Scientist: Which surface does this nanobody cover on its target, a bacterial alpha-L-rhamnosidase C-terminal domain-containing protein?

The target sequence is MVRRSHTYVLALNELWSGEFESEPYEVSWAGEALIFVRTLWSEGLETAQARVQISPDGVHWCDEGSIVELVPAPGMTFQRVDRFGGWLRLAGTLPAGASVKAIAYVVAKE

The starting nanobody is EVQLVESGGGVVQPGGSLRLSCVASRIIDSLDVAAWYRQTPGNQRDWLATILSEEVKLYADSVKGRFTVSRDNAKNTVYLQMNSLRPEDTALYYCRDFWNGYWGQGTLVTVSS

Co-folded model of the target and the binder:
């Protein structure tokens, strides 16, 4: 049987500066996921991280432990995650003076 | 054992077209999240295009509008249609499987007049 997959948009042309968080998605049906972040434009960015977060209810969040590295534009980075549950999102804090315009996706697979 | 095989490279004139194929071995369950990269001697691999799903395809600015990535799940194959080729597109082209982390061996594209 072919394992089902679905792609969710975590961020669409979203400007990140200071503290940021992506759209959350309920993915308890999935066993593994790939998270992509594309940097369309950046200013003042040398290195930074988006943290993968999990939640049982979509409201209260914990760090899962994985990160997606954020790189200056043009760039695209990714992370594989498994053994999550419930909900997924990205969150982070950019250094002062740094900003990123991002597109981010999660591909969840059964 | 070789998990991904690229093909379709060759010599083409500027302005020409080629379609590259990346066929996954039967060991790979499904080649569904995949990308194309290219590399010239002495340089790192440059990302070109990624297919996340039939609806979500991403392109580097340098190839947007000229290259199209697509997938045929029945054949476990990902394609790169390259149109309006330029001498700067001369490179070794690689496909990548994201779920398993495999790379192919590459197929050479040469664009010359």
């Amino acid at each position: 049987m072919v394992r089902r997959s679905h792609t969710y948009v975590l961020a669409l042309n979203e400007l990140w500066s200071g503290e940021f968080e992506s759209e959350p998605y309920e993915v308890s049906w999935a066993g593994e996921a790939l998270i992509f972040v594309r940097t369309l434009w950046s200013e003042g960015l040398e290195t930074a991280q988006a943290r993968v977060q999990i939640s049982p209810d979509g409201v209260h969040w914990c760090d899962e432990g994985s990160i997606v590295e954020l790189v200056p534009a043009p760039g695209m980075t990714f992370q594989r995650v498994d053994r999550f549950g419930g909900w997924l999102r990205l969150a982070g804090t950019l250094p002062a003076g740094a900003s990123v315009k991002a597109i981010a996706y999660v591909v969840a697979k059964e | 054992e070789v998990q991904l095989v690229e093909s379709g490279g060759g010599v083409v004139q500027p302005g020409g077209s080629l379609r590259l194929s990346c066929v996954a071995s039967r060991i790979i369950d499904s080649l569904d999240v995949a990308a194309w990269y290219r590399q010239t001697p002495g340089n790192q691999r440059d990302w070109l295009a990624t297919i996340l799903s039939e609806e979500v395809k991403l392109y580097a600015d340098s190839v947007k509008g000229r290259f199209t990535v697509s997938r045929d799940n029945a054949k476990n194959t990902v394609y790169l249609q390259m149109n309006s080729l330029r001498p700067e597109d001369t490179a070794l082209y690689y496909c990548r499987d994201f779920w398993n982390g495999y790379w192919g061996q590459g197929t050479l594209v040469t664009v010359s007049s």

Colleague: A face of beta strands, with hydrophobic side chains bordered by charged ones. Numbering each chain sequentially, the binder's Val33, Leu52, Phe98 and Trp99 cover the target's Leu34, Phe36, Phe78, Tyr105 and Val107. Binder Asp32 and Asp61 form salt bridges with target Lys109 and Arg38, respectively. All structures and binding effects here are computed, not measured.

Scientist: What does Val33Leu/Thr50Asp do to the binder?

Colleague: It is predicted to impair binding severely, leaving no reliable pose. Val33 in CDR1 sits against the target's Leu34, Phe36 and Val107, while Thr50 in CDR2 grazes Met76. Leucine may crowd that patch, or aspartate may bury a charge.

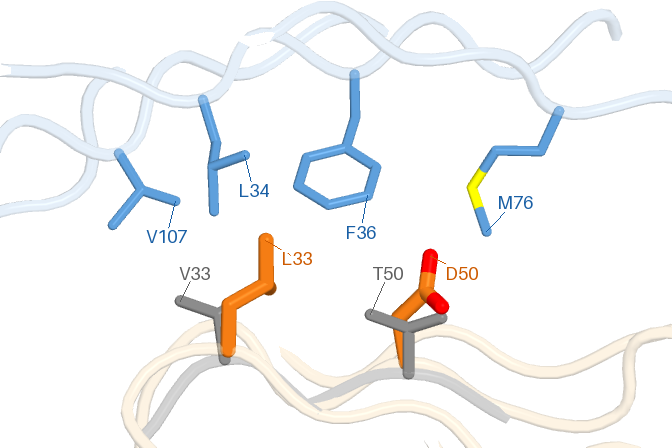
Val33Leu/Thr50Asp overlaid on the earlier pose, with old side chains gray, new ones orange, and target Leu34, Phe36, Met76 and Val107 blue. Throughout, dashed lines are the polar contacts of just the one model drawn; a bond that most other predictions lack is treated as absent in the text.

Scientist: And Ser30Arg/Val56Phe?

Colleague: The modelled interaction gets stronger, making this the current lead. In CDR2, Phe56 keeps valine's contacts with target Thr7 and Tyr105 and adds Val9, so the larger ring plausibly helps. Position 30 in CDR1 shifts from brushing target Lys109 to brushing Val2. Binder Asp32 trades its salt bridge for a hydrogen bond to target Ser5, and Phe98 loses a backbone bond to target Arg80.

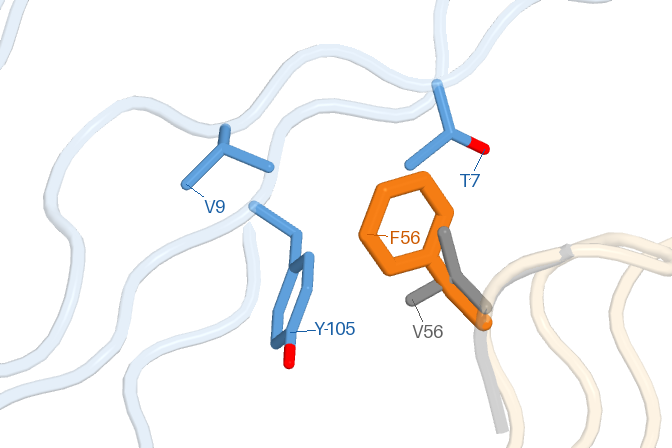
Val56Phe with target Thr7, Val9 and Tyr105.

Scientist: What about Asp32Asn/Phe98Arg on that lead?

Colleague: It is far less likely to bind, by the model, and its placement becomes uncertain. Phe98 in CDR3 lies against the target's Leu34, Phe36 and Phe78, probably a poor home for a charge. Neutralizing Asp32, which bonds to target Ser5, may also matter.

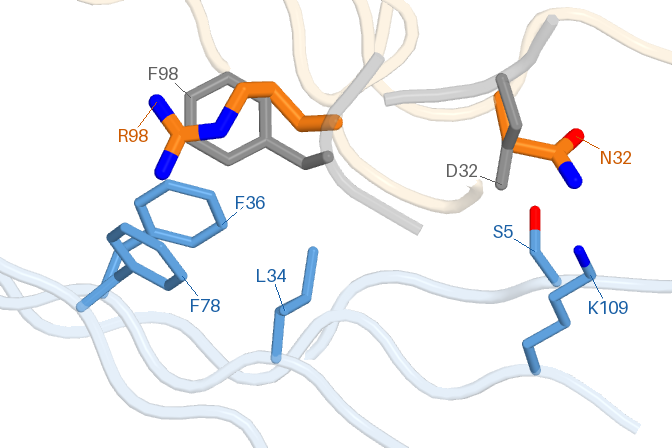
Phe98Arg and Asp32Asn with target Ser5, Leu34, Phe36, Phe78 and Lys109.

Scientist: How does Leu52Ile/Tyr59Leu fare?

Colleague: The calculation strongly disfavors it and finds no dependable pose. Leu52 in CDR2 nestles against target Phe36, Tyr105 and Val107, where isoleucine's earlier branch might fit badly. Tyr59 bonds to target Arg38 through its backbone, which leucine could in principle preserve.

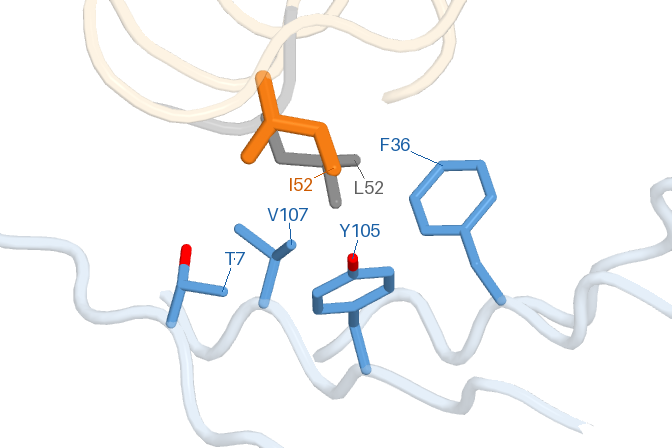
Leu52Ile with target Thr7, Phe36, Tyr105 and Val107.

Scientist: Suppose we take Leu52Val/Arg96Phe/Phe98Met?

Colleague: Predicted binding is badly impaired, with no settled complex. Valine shortens the reach of position 52, methionine removes the ring at 98, and CDR3's Arg96, which rests on target Phe78, is replaced too. Staying hydrophobic is apparently not enough.

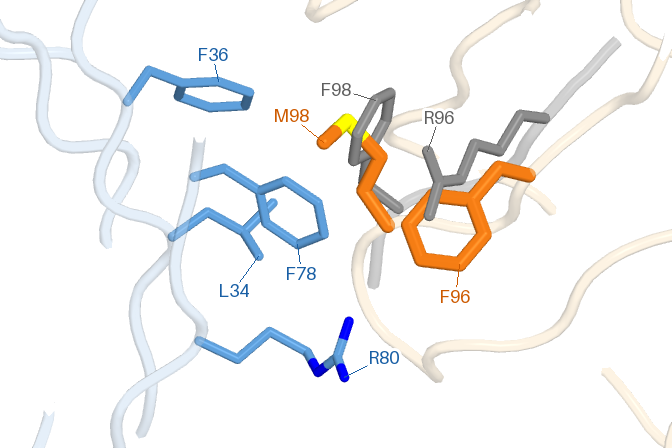
Phe98Met and Arg96Phe with target Leu34, Phe36, Phe78 and Arg80.

Scientist: What happens with Asp32Thr/Phe98Trp?

Colleague: The modelled interaction gets much weaker, and no trustworthy pose emerges. Tryptophan may be too bulky for Phe98's place against the target's hydrophobic patch, but Asp32's carboxylate beside target Ser5 disappears as well.

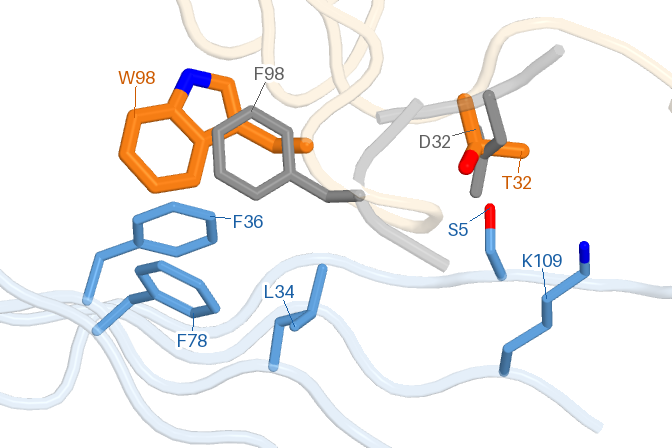
Phe98Trp and Asp32Thr with target Ser5, Leu34, Phe36, Phe78 and Lys109.

Scientist: And Leu52Phe/Arg96Trp?

Colleague: This variant is heavily disfavored by the calculation, which cannot place it with confidence. Both edits put rigid rings where flexible side chains meet target aromatics, including Phe36 and Phe78. Crowding is a possible explanation.

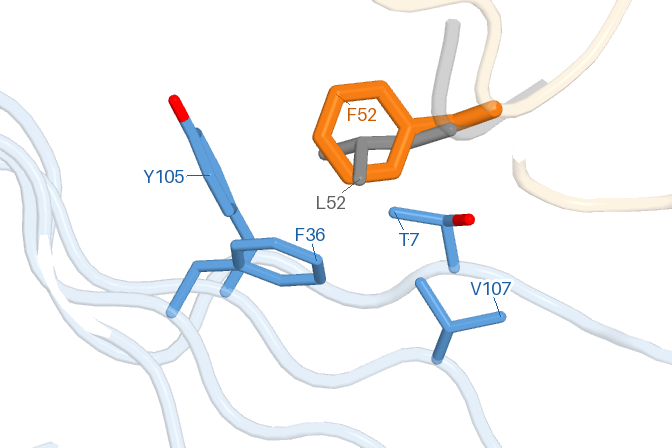
Leu52Phe with target Thr7, Phe36, Tyr105 and Val107.

Scientist: Where does Asp29Gln/Asp32Ser/Arg96Leu land?

Colleague: Far below the current lead in predicted binding. Asp29 in CDR1 no longer skims target Arg3 once it becomes glutamine, and the contacts with target Ser5 and Phe78 go too. None of the new residues holds a lasting contact. Removing acids near the target's basic edge may contribute.

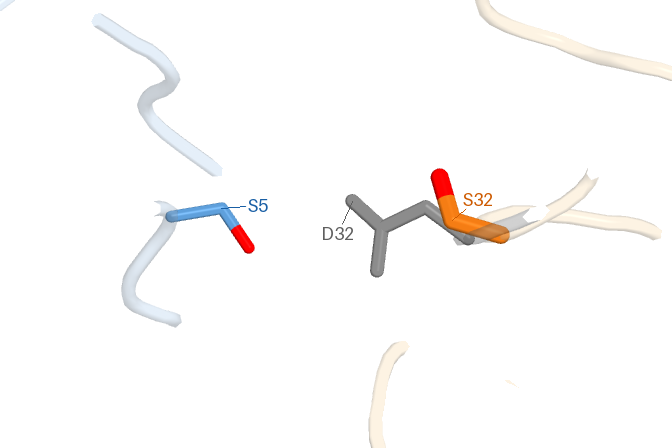
Asp32Ser with target Ser5.

Scientist: What does the model make of Thr50Ile/Leu58Ile/Tyr59Thr?

Colleague: It is predicted to improve binding and becomes the current lead. Where threonine only grazes target Met76, Ile50 presses against both Met76 and Phe36. Ile58, also in CDR2, keeps target Met76 and Tyr105 and adds Arg38. Thr59 preserves the backbone bond, though Asp32 loses its bond to target Ser5. Fuller hydrophobic packing likely helps, but no edit is isolated.

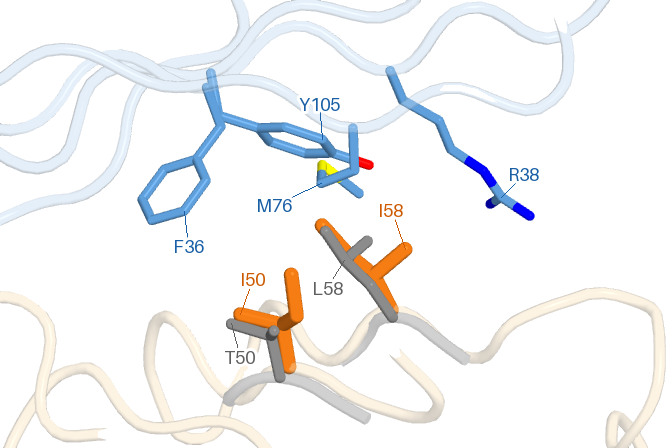
Leu58Ile and Thr50Ile with target Phe36, Arg38, Met76 and Tyr105.

Scientist: Building on that, Arg30Lys/Phe56Pro?

Colleague: By the model, it is much less likely to bind. Lysine brushes target Val2 as arginine does, but proline gives up the contacts with Thr7, Val9 and Tyr105, making it the likelier cause. Binder Phe98 also loses target Leu34, and new bonds from Asp32 and Ser53 to target Ser5 do not compensate.

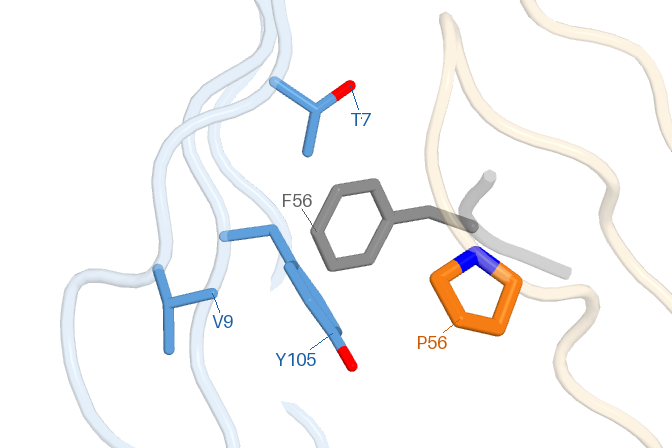
Phe56Pro with target Thr7, Val9 and Tyr105.

Scientist: How about Leu52Ile/Phe98Val?

Colleague: The modelled interaction weakens sharply, without a credible pose. Both residues normally touch target Phe36, and beta-branched replacements may cover that area poorly. Ile52 appears in an earlier losing variant too, though never alone.

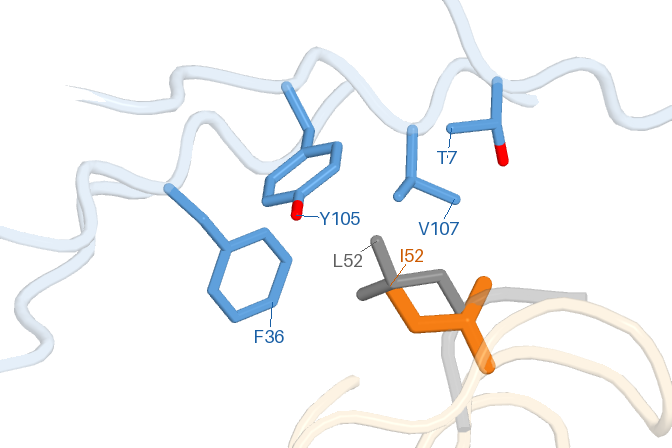
Leu52Ile with target Thr7, Phe36, Tyr105 and Val107.

Scientist: And Asp32Ser/Ser53Tyr/Phe98Tyr?

Colleague: The calculation disfavors it by a wide margin, and the pose is unresolved. Tyr98 would bring a hydroxyl to the hydrophobic patch, Tyr53 adds bulk in CDR2 where serine just reaches target Thr7, and Ser32 removes a charge near target Lys109. Any could be responsible.

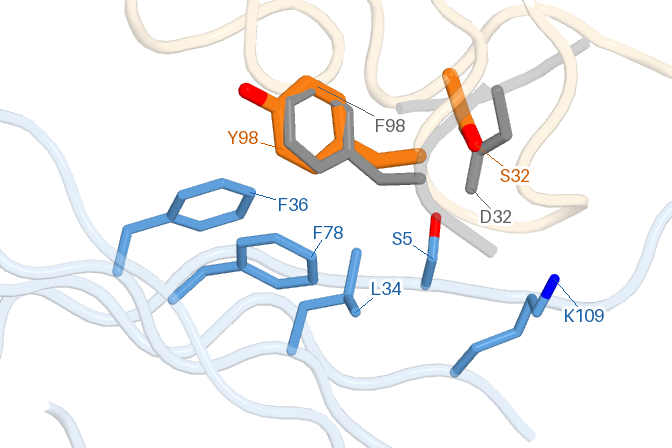
Phe98Tyr and Asp32Ser with target Ser5, Leu34, Phe36, Phe78 and Lys109.

Scientist: What comes of Asp29Glu/Ile58Leu/Arg96Ser?

Colleague: A large drop in predicted binding. Ser96 loses target Phe78, Leu58 retains only Tyr105, and binder Ile50 leaves target Met76. Glu29 merely skims target Val2 and Arg3. The lost packing seems to outweigh regained hydrogen bonds to target Ser5 and Arg80.

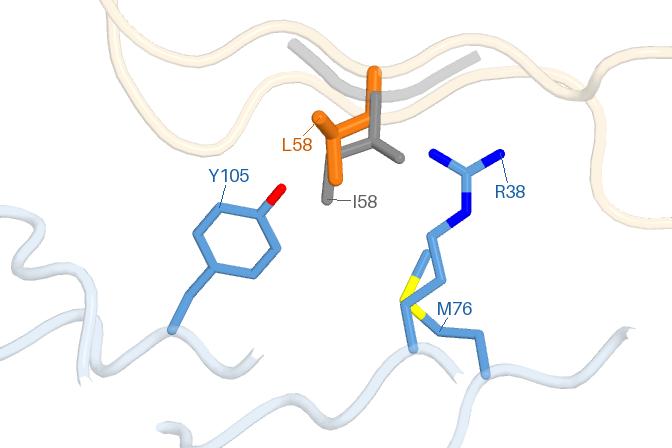
Ile58Leu with target Arg38, Met76 and Tyr105.

Scientist: What about Arg30Asn/Ile58Phe?

Colleague: This one is less likely to bind, by the model. Asn30 still brushes target Val2, but Phe58 keeps Tyr105 while losing Arg38 and Met76, and Ile50 loses Met76 too. The ring may disturb local packing, despite a new salt bridge from binder Asp29 to target Arg3.

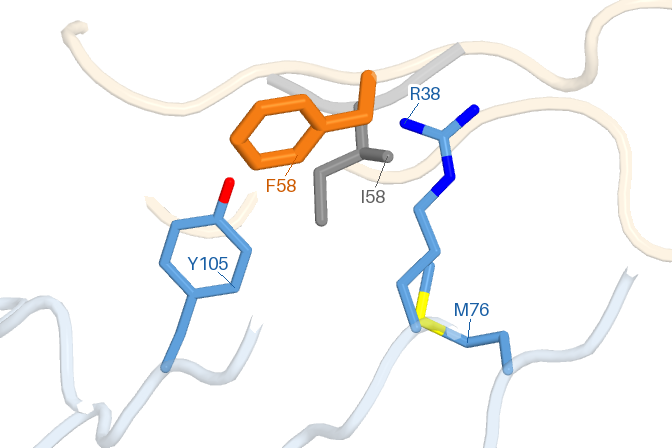
Ile58Phe with target Arg38, Met76 and Tyr105.

Scientist: And Phe56Met/Thr59Asn?

Colleague: The modelled interaction is essentially unchanged, so the current lead stays. Methionine covers target Thr7, Val9 and Tyr105 just as phenylalanine does, suggesting that reach matters more than aromaticity. Asn59 keeps the backbone bond to target Arg38.

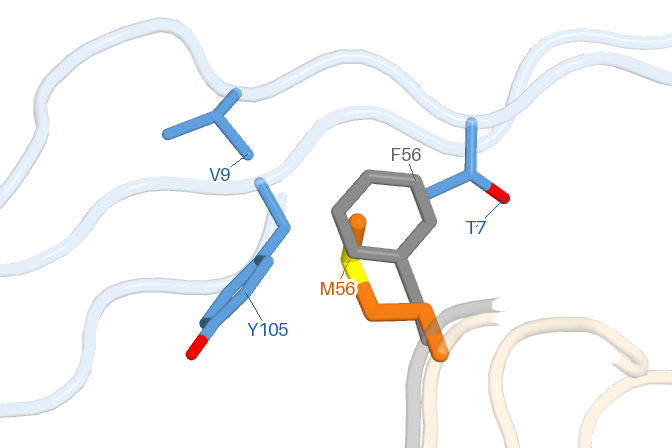
Phe56Met with target Thr7, Val9 and Tyr105.

Scientist: How does Ser53Glu/Phe98Ile do?

Colleague: It is predicted to impair binding greatly. Yet Ile98 keeps target Leu34, Phe36 and Phe78 and adds a backbone bond to Arg80. Position 53 moves from grazing target Thr7 to resting against Ser5, and binder Asp32 regains its salt bridge. The contacts don't explain this loss.

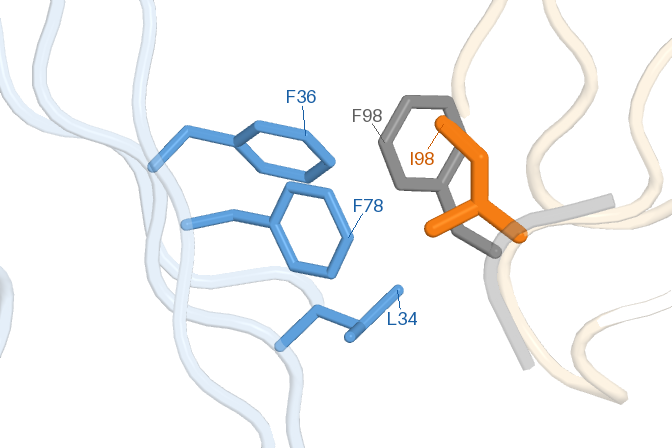
Phe98Ile with target Leu34, Phe36 and Phe78.

Scientist: What does Val33Thr/Thr59Tyr do?

Colleague: It is favored by the calculation and becomes the current lead. Thr33, similar in shape to valine, keeps target Leu34 and Phe36 but releases Val107. The restored Tyr59 maintains the backbone bond. Binder Asp32 and Ser53 gain hydrogen bonds to target Ser5 and Thr7, respectively, which may offset Ile58 losing target Arg38 and Met76. Neither edit can be credited alone.

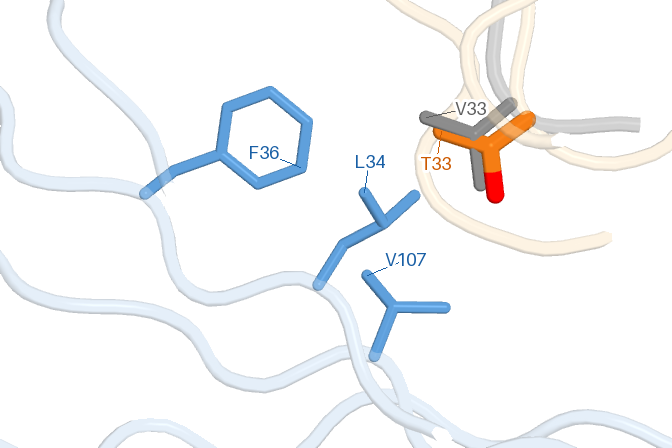
Val33Thr with target Leu34, Phe36 and Val107.

Scientist: Which design is best overall?

Colleague: That one, carrying Ser30Arg/Val33Thr/Thr50Ile/Val56Phe/Leu58Ile. It has a confidently modelled interface and is far more likely to bind than the start, by the model.

Its sequence is EVQLVESGGGVVQPGGSLRLSCVASRIIDRLDTAAWYRQTPGNQRDWLAIILSEEFKIYADSVKGRFTVSRDNAKNTVYLQMNSLRPEDTALYYCRDFWNGYWGQGTLVTVSS

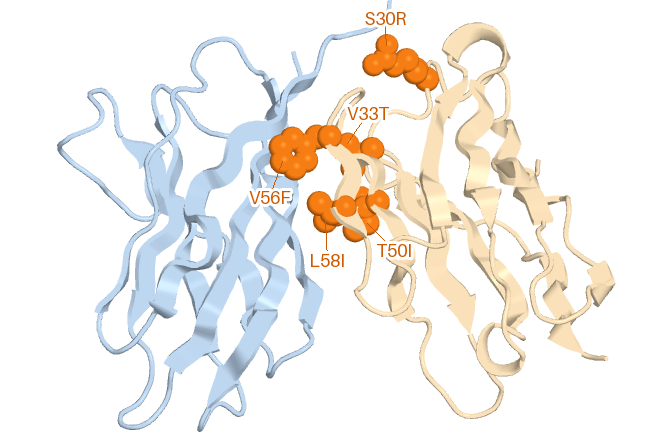
The final complex, with the target pale blue, the binder pale orange and side chains that differ from the start as orange spheres.

Scientist: So what does this target want from a binder?

Colleague: The predictions favor closely fitted hydrophobic coverage. Keep binder Leu52 and Phe98 over target Phe36 and its neighbors, and Arg96 against target Phe78. Every variant replacing these fares much worse, though always with accompanying edits. Binder Trp47 and Trp99, never varied, cover the target's Arg38 and Met76 side and its Leu34, Val107 and Lys109 side, respectively.

The model also prefers isoleucine at binder positions 50 and 58, a small branched residue at 33, and phenylalanine or methionine at 56 to reach target Val9. Position 59 bonds through its backbone and accepts several side chains. Around the rim, retain binder Asp32 and Ser53 for hydrogen bonds and Asp61 for target Arg38. The predictions argue against proline at 56, extra bulk at 33, 52 or 53, and new charges on the hydrophobic patch.